Client: What is the target?

Consultant: It is a Pigmentibacter protein annotated as an antibiotic biosynthesis monooxygenase, possibly just one domain of it. The binder is a nanobody.

Client: These are the sequences, each numbered sequentially, with no antibody numbering scheme.

Target: MKTLLTSFAALFISLNAFSVTPNQDLKKALIVTVKAKPGKGKQALDYLASANPLKVVENEKETKTWYFVKLNEETFYVFDTFTTEEGRNAHIAGDIPKAVNAKPDLFFPLEVKKVDVVMSAQPK

Starting nanobody: QVQLVESGGGLVQAGGSLRLSCAASGFTVSGQFSAWYRQAPGKEREWVAAIYGDGDFTKYADSVKGRFTISRDNAKNTVYLQMNSLKPEDTAVYYCYVDYERDYWGQGTQVTVSA

In silico complex, binder last:
């Protein structure tokens, strides 16, 4: 009496991923709104540049990407990524947010949204 | 044509309440950064409250925290300032500010708080 083993035909969907550079260390992120006071957009941007934010970020162990983008003359966003929640919290308490918070005459309070990185890629 | 029209100012006794309205036309306030400012006689215009694009994030000057609430009604295209526990120091012209491609200001509404 032969027992027939039913084989599960596992359907593996091969994802032909377009060239995706794995960056699996980027687990945590921020979406930050930086809003200049009315008429203060140029002064706010010049002030932030003078705080040398690229050097600050280069010295942050767990900050892995940092994008500062301009929507218009008075509205900017930051999208930045971190390896851990602790690294994200250290950045929030760090010198760049402190520099902004020190100038209420140039900026409205920061809007800070903590988010998780679900997917990321660096194509090539 | 973009317009911001404030209303709801007036004379009120200390401890009283007022609700200011800023009705917008020519654009939609949904998604836009808005704020209230005020200017007392002989003083510079000062920031009072802000509501950010998604409407869930609000911030206040220290002098009004716990007494004033900014809100937005997208269906009515209107930004509000609820002012409770009013003090004589709150006497000022109140201005609505909206950042929509550029800075837009209302004409102002007078709030007078008597002792």
């Amino acid at each position: 009496m032969k027992t027939l083993l039913t084989s599960f035909a596992a359907l593996f969907i091969s994802l032909n991923a377009f060239s995706v550079t794995p960056n699996q260390d980027l687990k945590k992120a921020l979406i930050v709104t930086v809003k200049a006071k009315p008429g203060k957009g140029k002064q706010a941007l010049d002030y932030l540049a003078s705080a040398n934010p690229l050097k600050v970020v280069e010295n942050e162990k767990e900050t892995k990407t940092w994008y500062f983008v301009k929507l218009n003359e008075e509205t900017f966003y930051v999208f930045d990524t971190f390896t851990t929640e602790e690294g994200r919290n250290a950045h929030i308490a760090g010198d760049i947010p402190k520099a902004v918070n020190a100038k209420p005459d140039l900026f409205f309070p920061l809007e800070v949204k903590k988010v998780d990185v679900v997917m990321s890629a660096q194509p090539k | 044509q973009v317009q911001l029209v404030e209303s709801g100012g007036g004379l009120v006794q200390a401890g009283g309440s007022l609700r200011l309205s800023c009705a917008a036309s020519g654009f939609t306030v949904s998604g836009q950064f808005s704020a209230w400012y005020r200017q007392a006689p002989g003083k510079e215009r000062e920031w009072v409250a802000a509501i950010y694009g998604d409407g869930d994030f609000t911030k206040y000057a220290d002098s009004v925290k716990g007494r004033f609430t900014i809100s937005r009604d997208n269906a009515k295209n209107t930004v509000y300032l609820q002012m409770n526990s009013l003090k004589p120091e709150d006497t000022a012209v109140y201005y609505c500010y909206v950042d929509y491609e550029r800075d837009y200001w209302g004409q102002g509404t007078q709030v007078t708080v008597s002792a």

Where is the site?

Consultant: It spans target strand residues T33, K35, N72, E111 and K113, and loop residues K37 to G39, E73, E74 and F108 to L110. The nanobody meets it with all three CDRs and part of its framework. Every structure and change in binding here is computed, and none is measured. Each variant is compared with the template, meaning the best design so far.

Client: What does the mutation F33->M in CDR1 do?

Consultant: Predicted binding is greatly reduced. Binder F33 rests against target K35 and F108, whereas the methionine variant has no reliable placement on the target. A flat, rigid ring probably fits between the lysine chain and the target's ring better than a flexible side chain does.

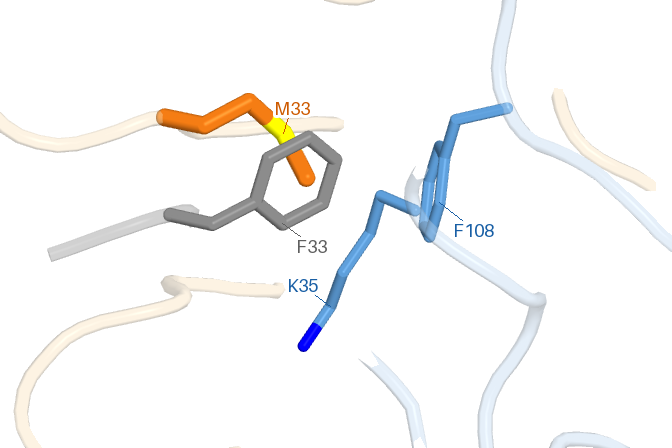
F33->M is shown beside target K35 and F108, with the old side chain gray, the new one orange and the target's residues blue. Each close-up shows one of several predicted models, with close polar atoms joined by dashes; the text follows the consensus of the predictions, so the two can differ.

Client: What about D99->G in CDR3?

Consultant: It sharply reduces predicted binding. Binder D99 forms a salt bridge with target K35 and a hydrogen bond to T75, though it also lies near the like charge of E74. The glycine variant finds no dependable pose. Removing the side chain presumably leaves a gap and may loosen the loop.

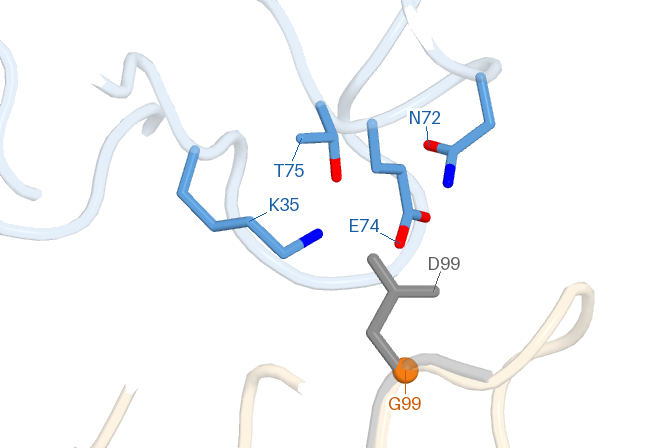
D99->G is overlaid on the template's pose near target K35, N72, E74 and T75.

Client: And D103->N, further along CDR3?

Consultant: Predicted binding is much reduced. Binder D103 touches target P38 and hydrogen-bonds to the backbone of G39, close to the negative E74. Asparagine would remove that repulsion, yet its pose is uncertain. The carboxylate may be the better acceptor for the backbone hydrogen bond.

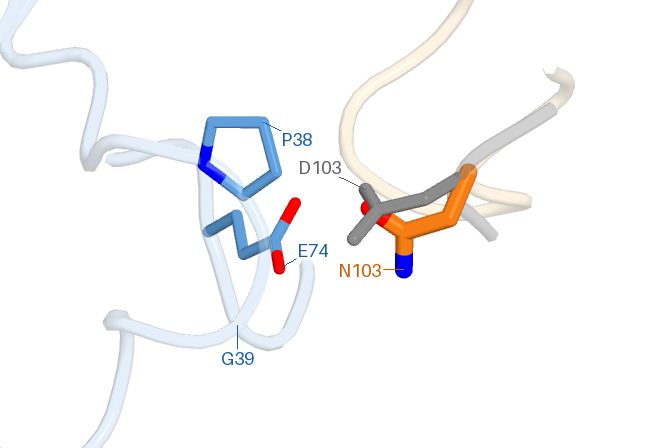
D103->N is overlaid on the template's pose near target P38, G39 and E74.

Client: How does F57->Y in CDR2 fare?

Consultant: There is a large reduction in predicted binding. Binder F57 lies against target L110 and E111, and with tyrosine no convincing complex emerges. The added hydroxyl might make the side chain too long, but the contacts do not establish that.

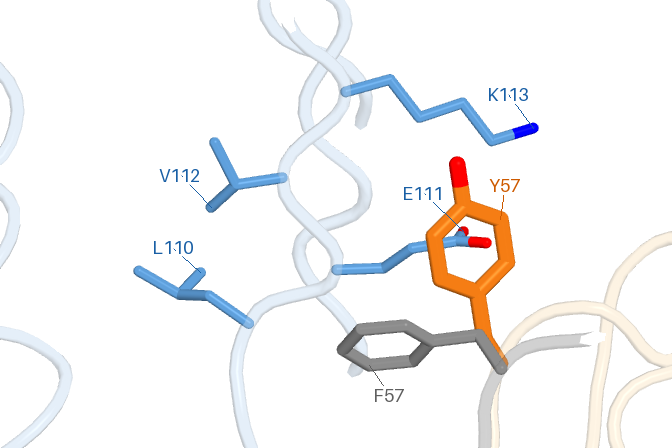
F57->Y is overlaid on the template's pose near target L110, E111, V112 and K113.

Client: Suppose Y52->L and F57->V are combined in CDR2?

Consultant: Together they strongly reduce predicted binding. Binder Y52 hydrogen-bonds to the backbone of target P109 and, like F57, leans on E111. The variant has no settled pose. Both rings are gone and leucine has no polar tip, so neither mutation can be singled out.

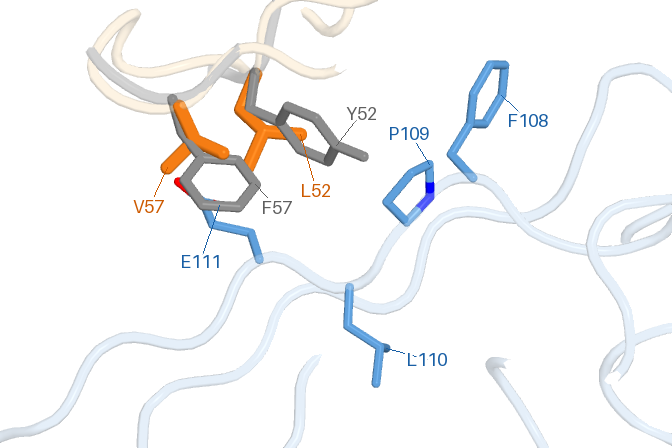
Y52->L and F57->V are overlaid on the template's pose near target F108 to E111.

Client: What if F57->V is paired with K59->Y, also in CDR2?

Consultant: Predicted binding is reduced by a wide margin. Binder K59 sits against target P109, next to where F57 covers L110 and E111. Tyrosine often stacks well on proline, but this variant cannot be placed with confidence. Valine's short reach, tyrosine's bulk or both could be responsible.

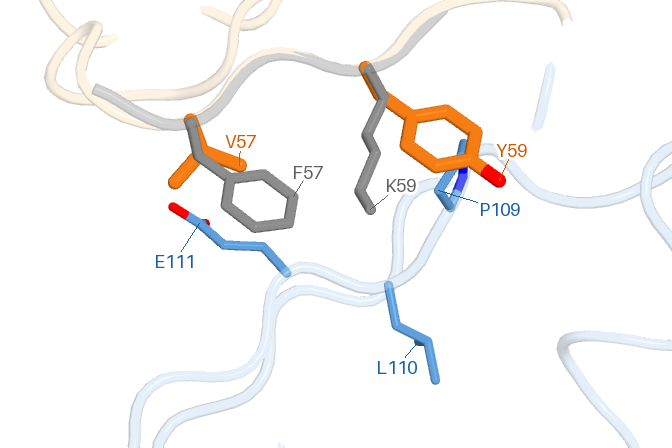
K59->Y and F57->V are overlaid on the template's pose near target P109, L110 and E111.

Client: What happens with Y52->M alone?

Consultant: It leaves predicted binding greatly reduced, with no trustworthy pose. Methionine is a poor substitute for tyrosine's hydrogen bond to the target P109 backbone, and it offers no flat face to E111. Hydrophobic bulk alone appears insufficient here.

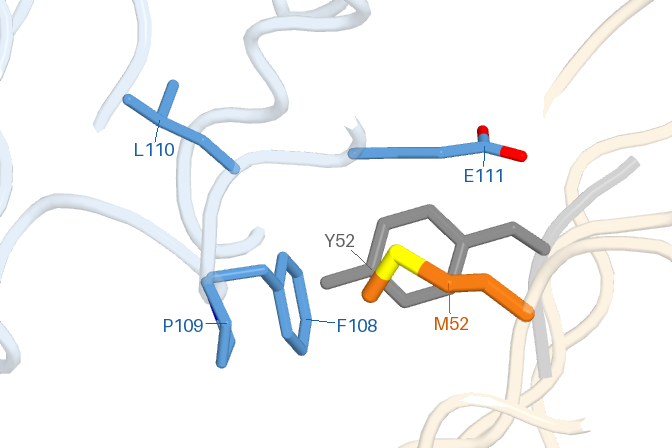
Y52->M is shown beside target F108, P109, L110 and E111.

Client: And F57->N together with R102->K in CDR3?

Consultant: Predicted binding is improved, and this variant becomes the template. Binder N57 no longer touches target L110, but it stays against E111 and adds a hydrogen bond to it. Binder Y52 also gains contact with target T33. Neither arginine nor lysine at binder position 102 touches the target consistently. A compact amide facing an acidic residue is the likelier explanation, although the two mutations are not separated.

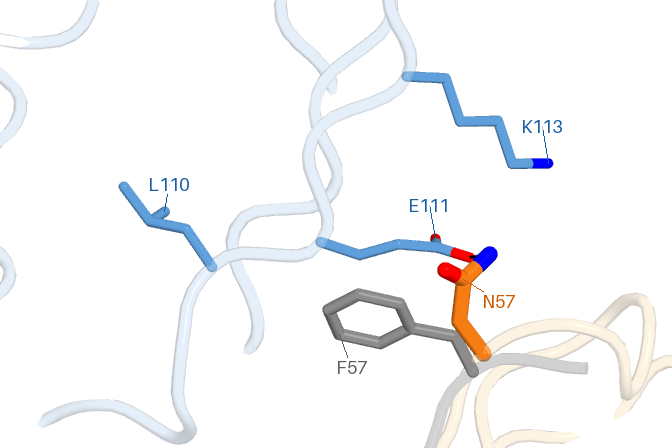
F57->N is shown beside target L110, E111 and K113.

Client: On that template, what do Y52->N and Y97->N do?

Consultant: The pair reduces predicted binding severely. Binder Y52 contacts target T33 and E111 and bonds to the P109 backbone, while Y97 in CDR3 rests on P38 and hydrogen-bonds to E74. The variant's placement is unresolved. Asparagine can form hydrogen bonds, but may be too short at either position.

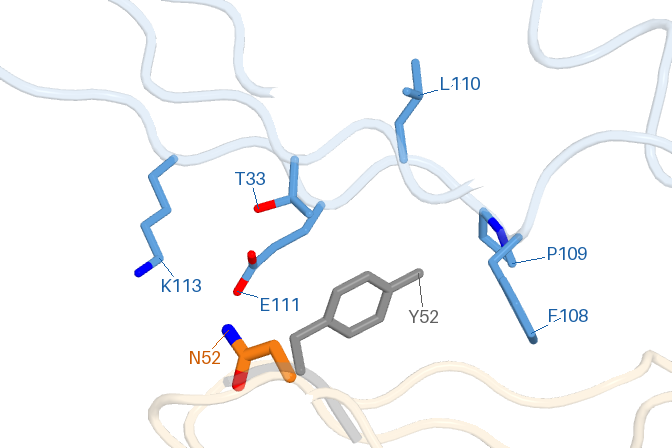
Y52->N, one of the two mutations, is overlaid on the template's pose near target T33, F108 to E111 and K113.

Client: What about Y52->N by itself?

Consultant: Predicted binding is again heavily reduced, and no firm pose appears. The small amide probably cannot cover target T33 and E111 while reaching the P109 backbone. Since this mutation is enough for a large loss, the preceding pair tells us little about binder Y97.

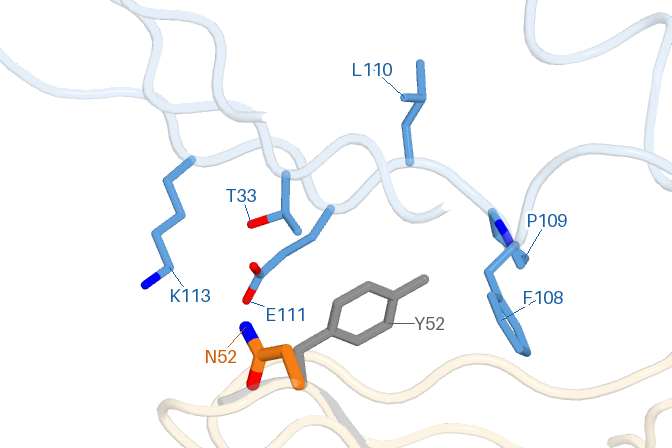
Y52->N is overlaid on the template's pose near target T33, F108 to E111 and K113.

Client: What does D99->Y do?

Consultant: It improves predicted binding and is carried into the template alongside N57 and K102. Binder position 99 gives up its salt bridge with target K35 and its hydrogen bond to T75, and the tyrosine settles against N72 and E74. The repulsion from E74 disappears, and binder Y97 gains a hydrogen bond to K35. Glycine also removes the charge, with the opposite predicted result on the earlier template, so the ring's packing probably matters too.

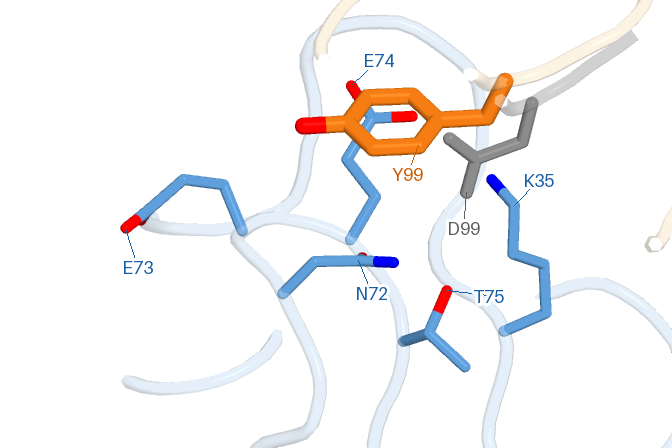
D99->Y is shown beside target K35, N72, E73, E74 and T75.

Client: How about Y52->F with D54->N, both in CDR2?

Consultant: Predicted binding is markedly reduced, and the pose becomes unreliable. Phenylalanine keeps the ring but lacks the hydroxyl that presumably bonds to the target P109 backbone. Asparagine lacks the charge behind binder D54's salt bridge with target K113. Either loss could account for the result.

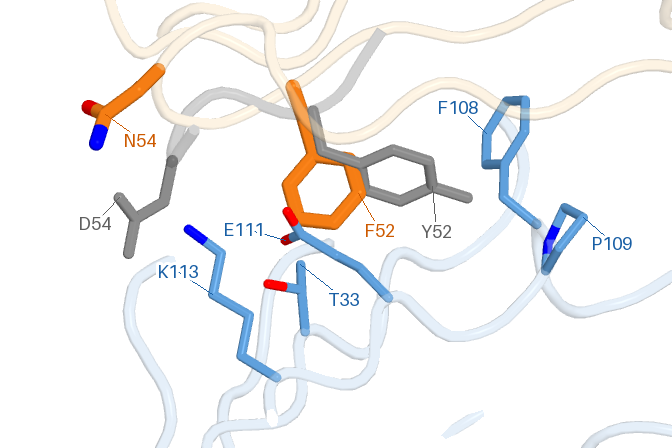
Y52->F and D54->N are overlaid on the template's pose near target T33, F108, P109, E111 and K113.

Client: And F33->L with D54->T?

Consultant: That combination greatly reduces predicted binding and yields no credible arrangement. Leucine removes the ring lying against target K35 and F108, and threonine cannot form a salt bridge with K113. This agrees with the methionine result at binder position 33, but does not isolate leucine's effect.

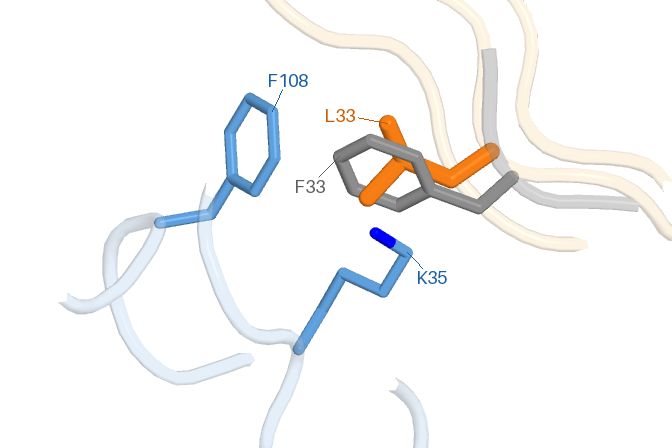
F33->L, one of the two mutations, is shown beside target K35 and F108.

Client: What comes of D54->E with K59->V?

Consultant: Predicted binding is reduced steeply, leaving the placement in doubt. Glutamate keeps the charge that pairs with target K113 but holds it farther out, while valine may fall short of P109, which binder K59 touches. Side-chain length could matter at either position.

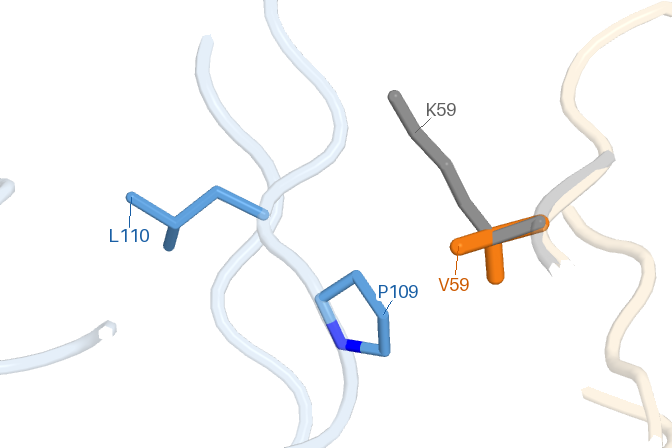
K59->V, one of the two mutations, is overlaid on the template's pose near target P109 and L110.

Client: What about D103->F?

Consultant: The reduction in predicted binding is large, with no well-defined pose. A ring could in principle cover target P38, but it cannot replace aspartate's hydrogen bond to the G39 backbone. Asparagine and phenylalanine both remove the charge near E74 and both fare poorly, suggesting that the carboxylate is worth more than the repulsion costs.

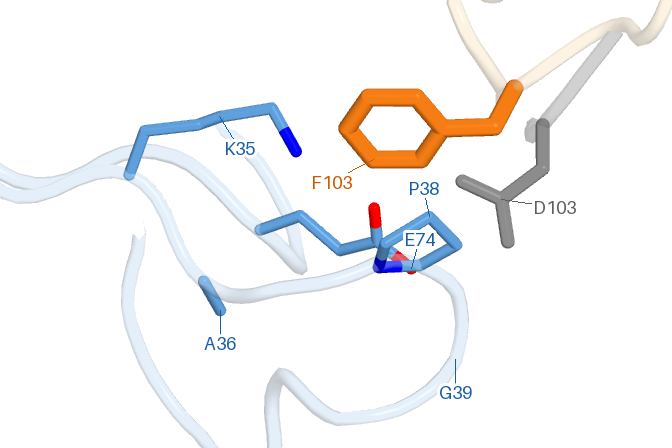
D103->F is overlaid on the template's pose near target K35, A36, P38, G39 and E74.

Client: What do G55->I in CDR2 and Y99->I do together?

Consultant: They leave predicted binding much reduced and the complex poorly defined. Binder G55 has no lasting target contact, but a branched residue could strain its loop. Isoleucine at binder position 99 removes the ring lying against target N72 and E74. Their separate effects are unknown.

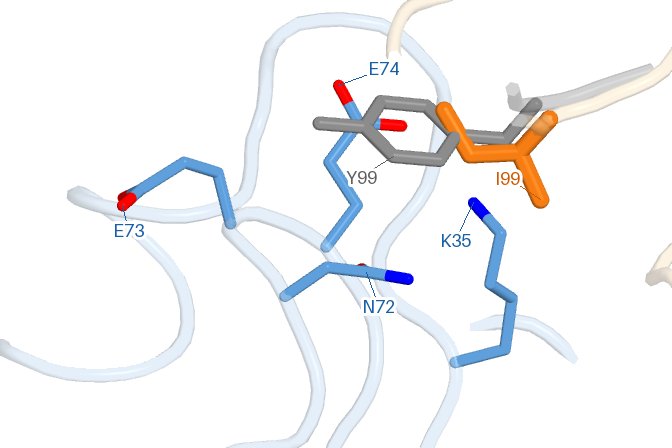
Y99->I, one of the two mutations, is overlaid on the template's pose near target K35, N72, E73 and E74.

Client: And Y52->Q?

Consultant: Predicted binding is strongly reduced, without a dependable pose. Glutamine reaches farther than asparagine and can donate a hydrogen bond, but it has no ring for target T33 and E111. The variants at this position suggest a need for both a flat face and a polar tip that reaches the P109 backbone.

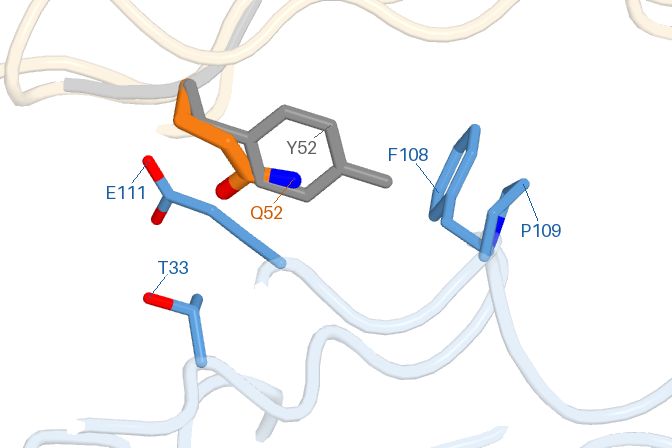
Y52->Q is overlaid on the template's pose near target T33, F108, P109 and E111.

Client: Which design is best overall?

Consultant: The one carrying F57->N, D99->Y and R102->K. Its predicted binding is greatly improved over the start, though its modelled interface is only moderately confident.

Final nanobody: QVQLVESGGGLVQAGGSLRLSCAASGFTVSGQFSAWYRQAPGKEREWVAAIYGDGDNTKYADSVKGRFTISRDNAKNTVYLQMNSLKPEDTAVYYCYVYYEKDYWGQGTQVTVSA

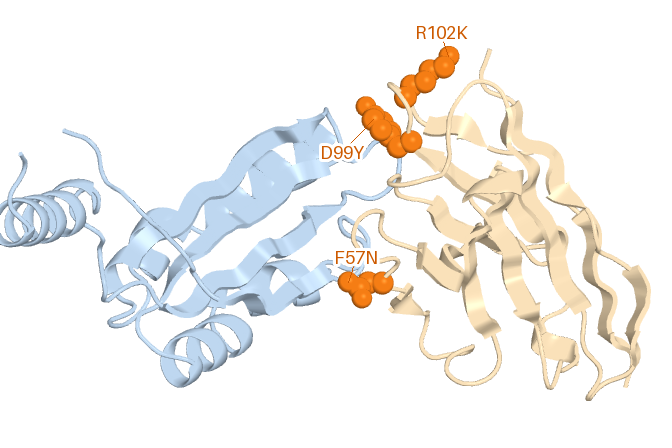
The whole final complex is shown with the target pale blue, the binder pale orange and the side chains that differ from the start as orange spheres.

Client: What does this target want from a binder?

Consultant: The predictions favor aromatic cover over target F108, P109 and P38, supplied by binder F33, Y37, W47, Y97 and W105, with A35 and K59 contributing. Of these, only F33 is changed alone, so the case for the others rests mainly on their contacts.

Around that patch, they favor binder Y52 for the target P109 backbone, a compact amide at 57 for E111, and aspartate at 54 for K113, although 54 is only ever changed in pairs. In CDR3 they favor Y97 bonding to target K35 and E74, tyrosine at 99 against N72 and E74, and aspartate at 103 for the G39 backbone.

They argue against methionine at binder position 33, replacing Y52, tyrosine at 57, glycine at 99 and neutralizing D103. Removing a charge near target E74 is favored only at 99, where a ring takes its place and adds packing.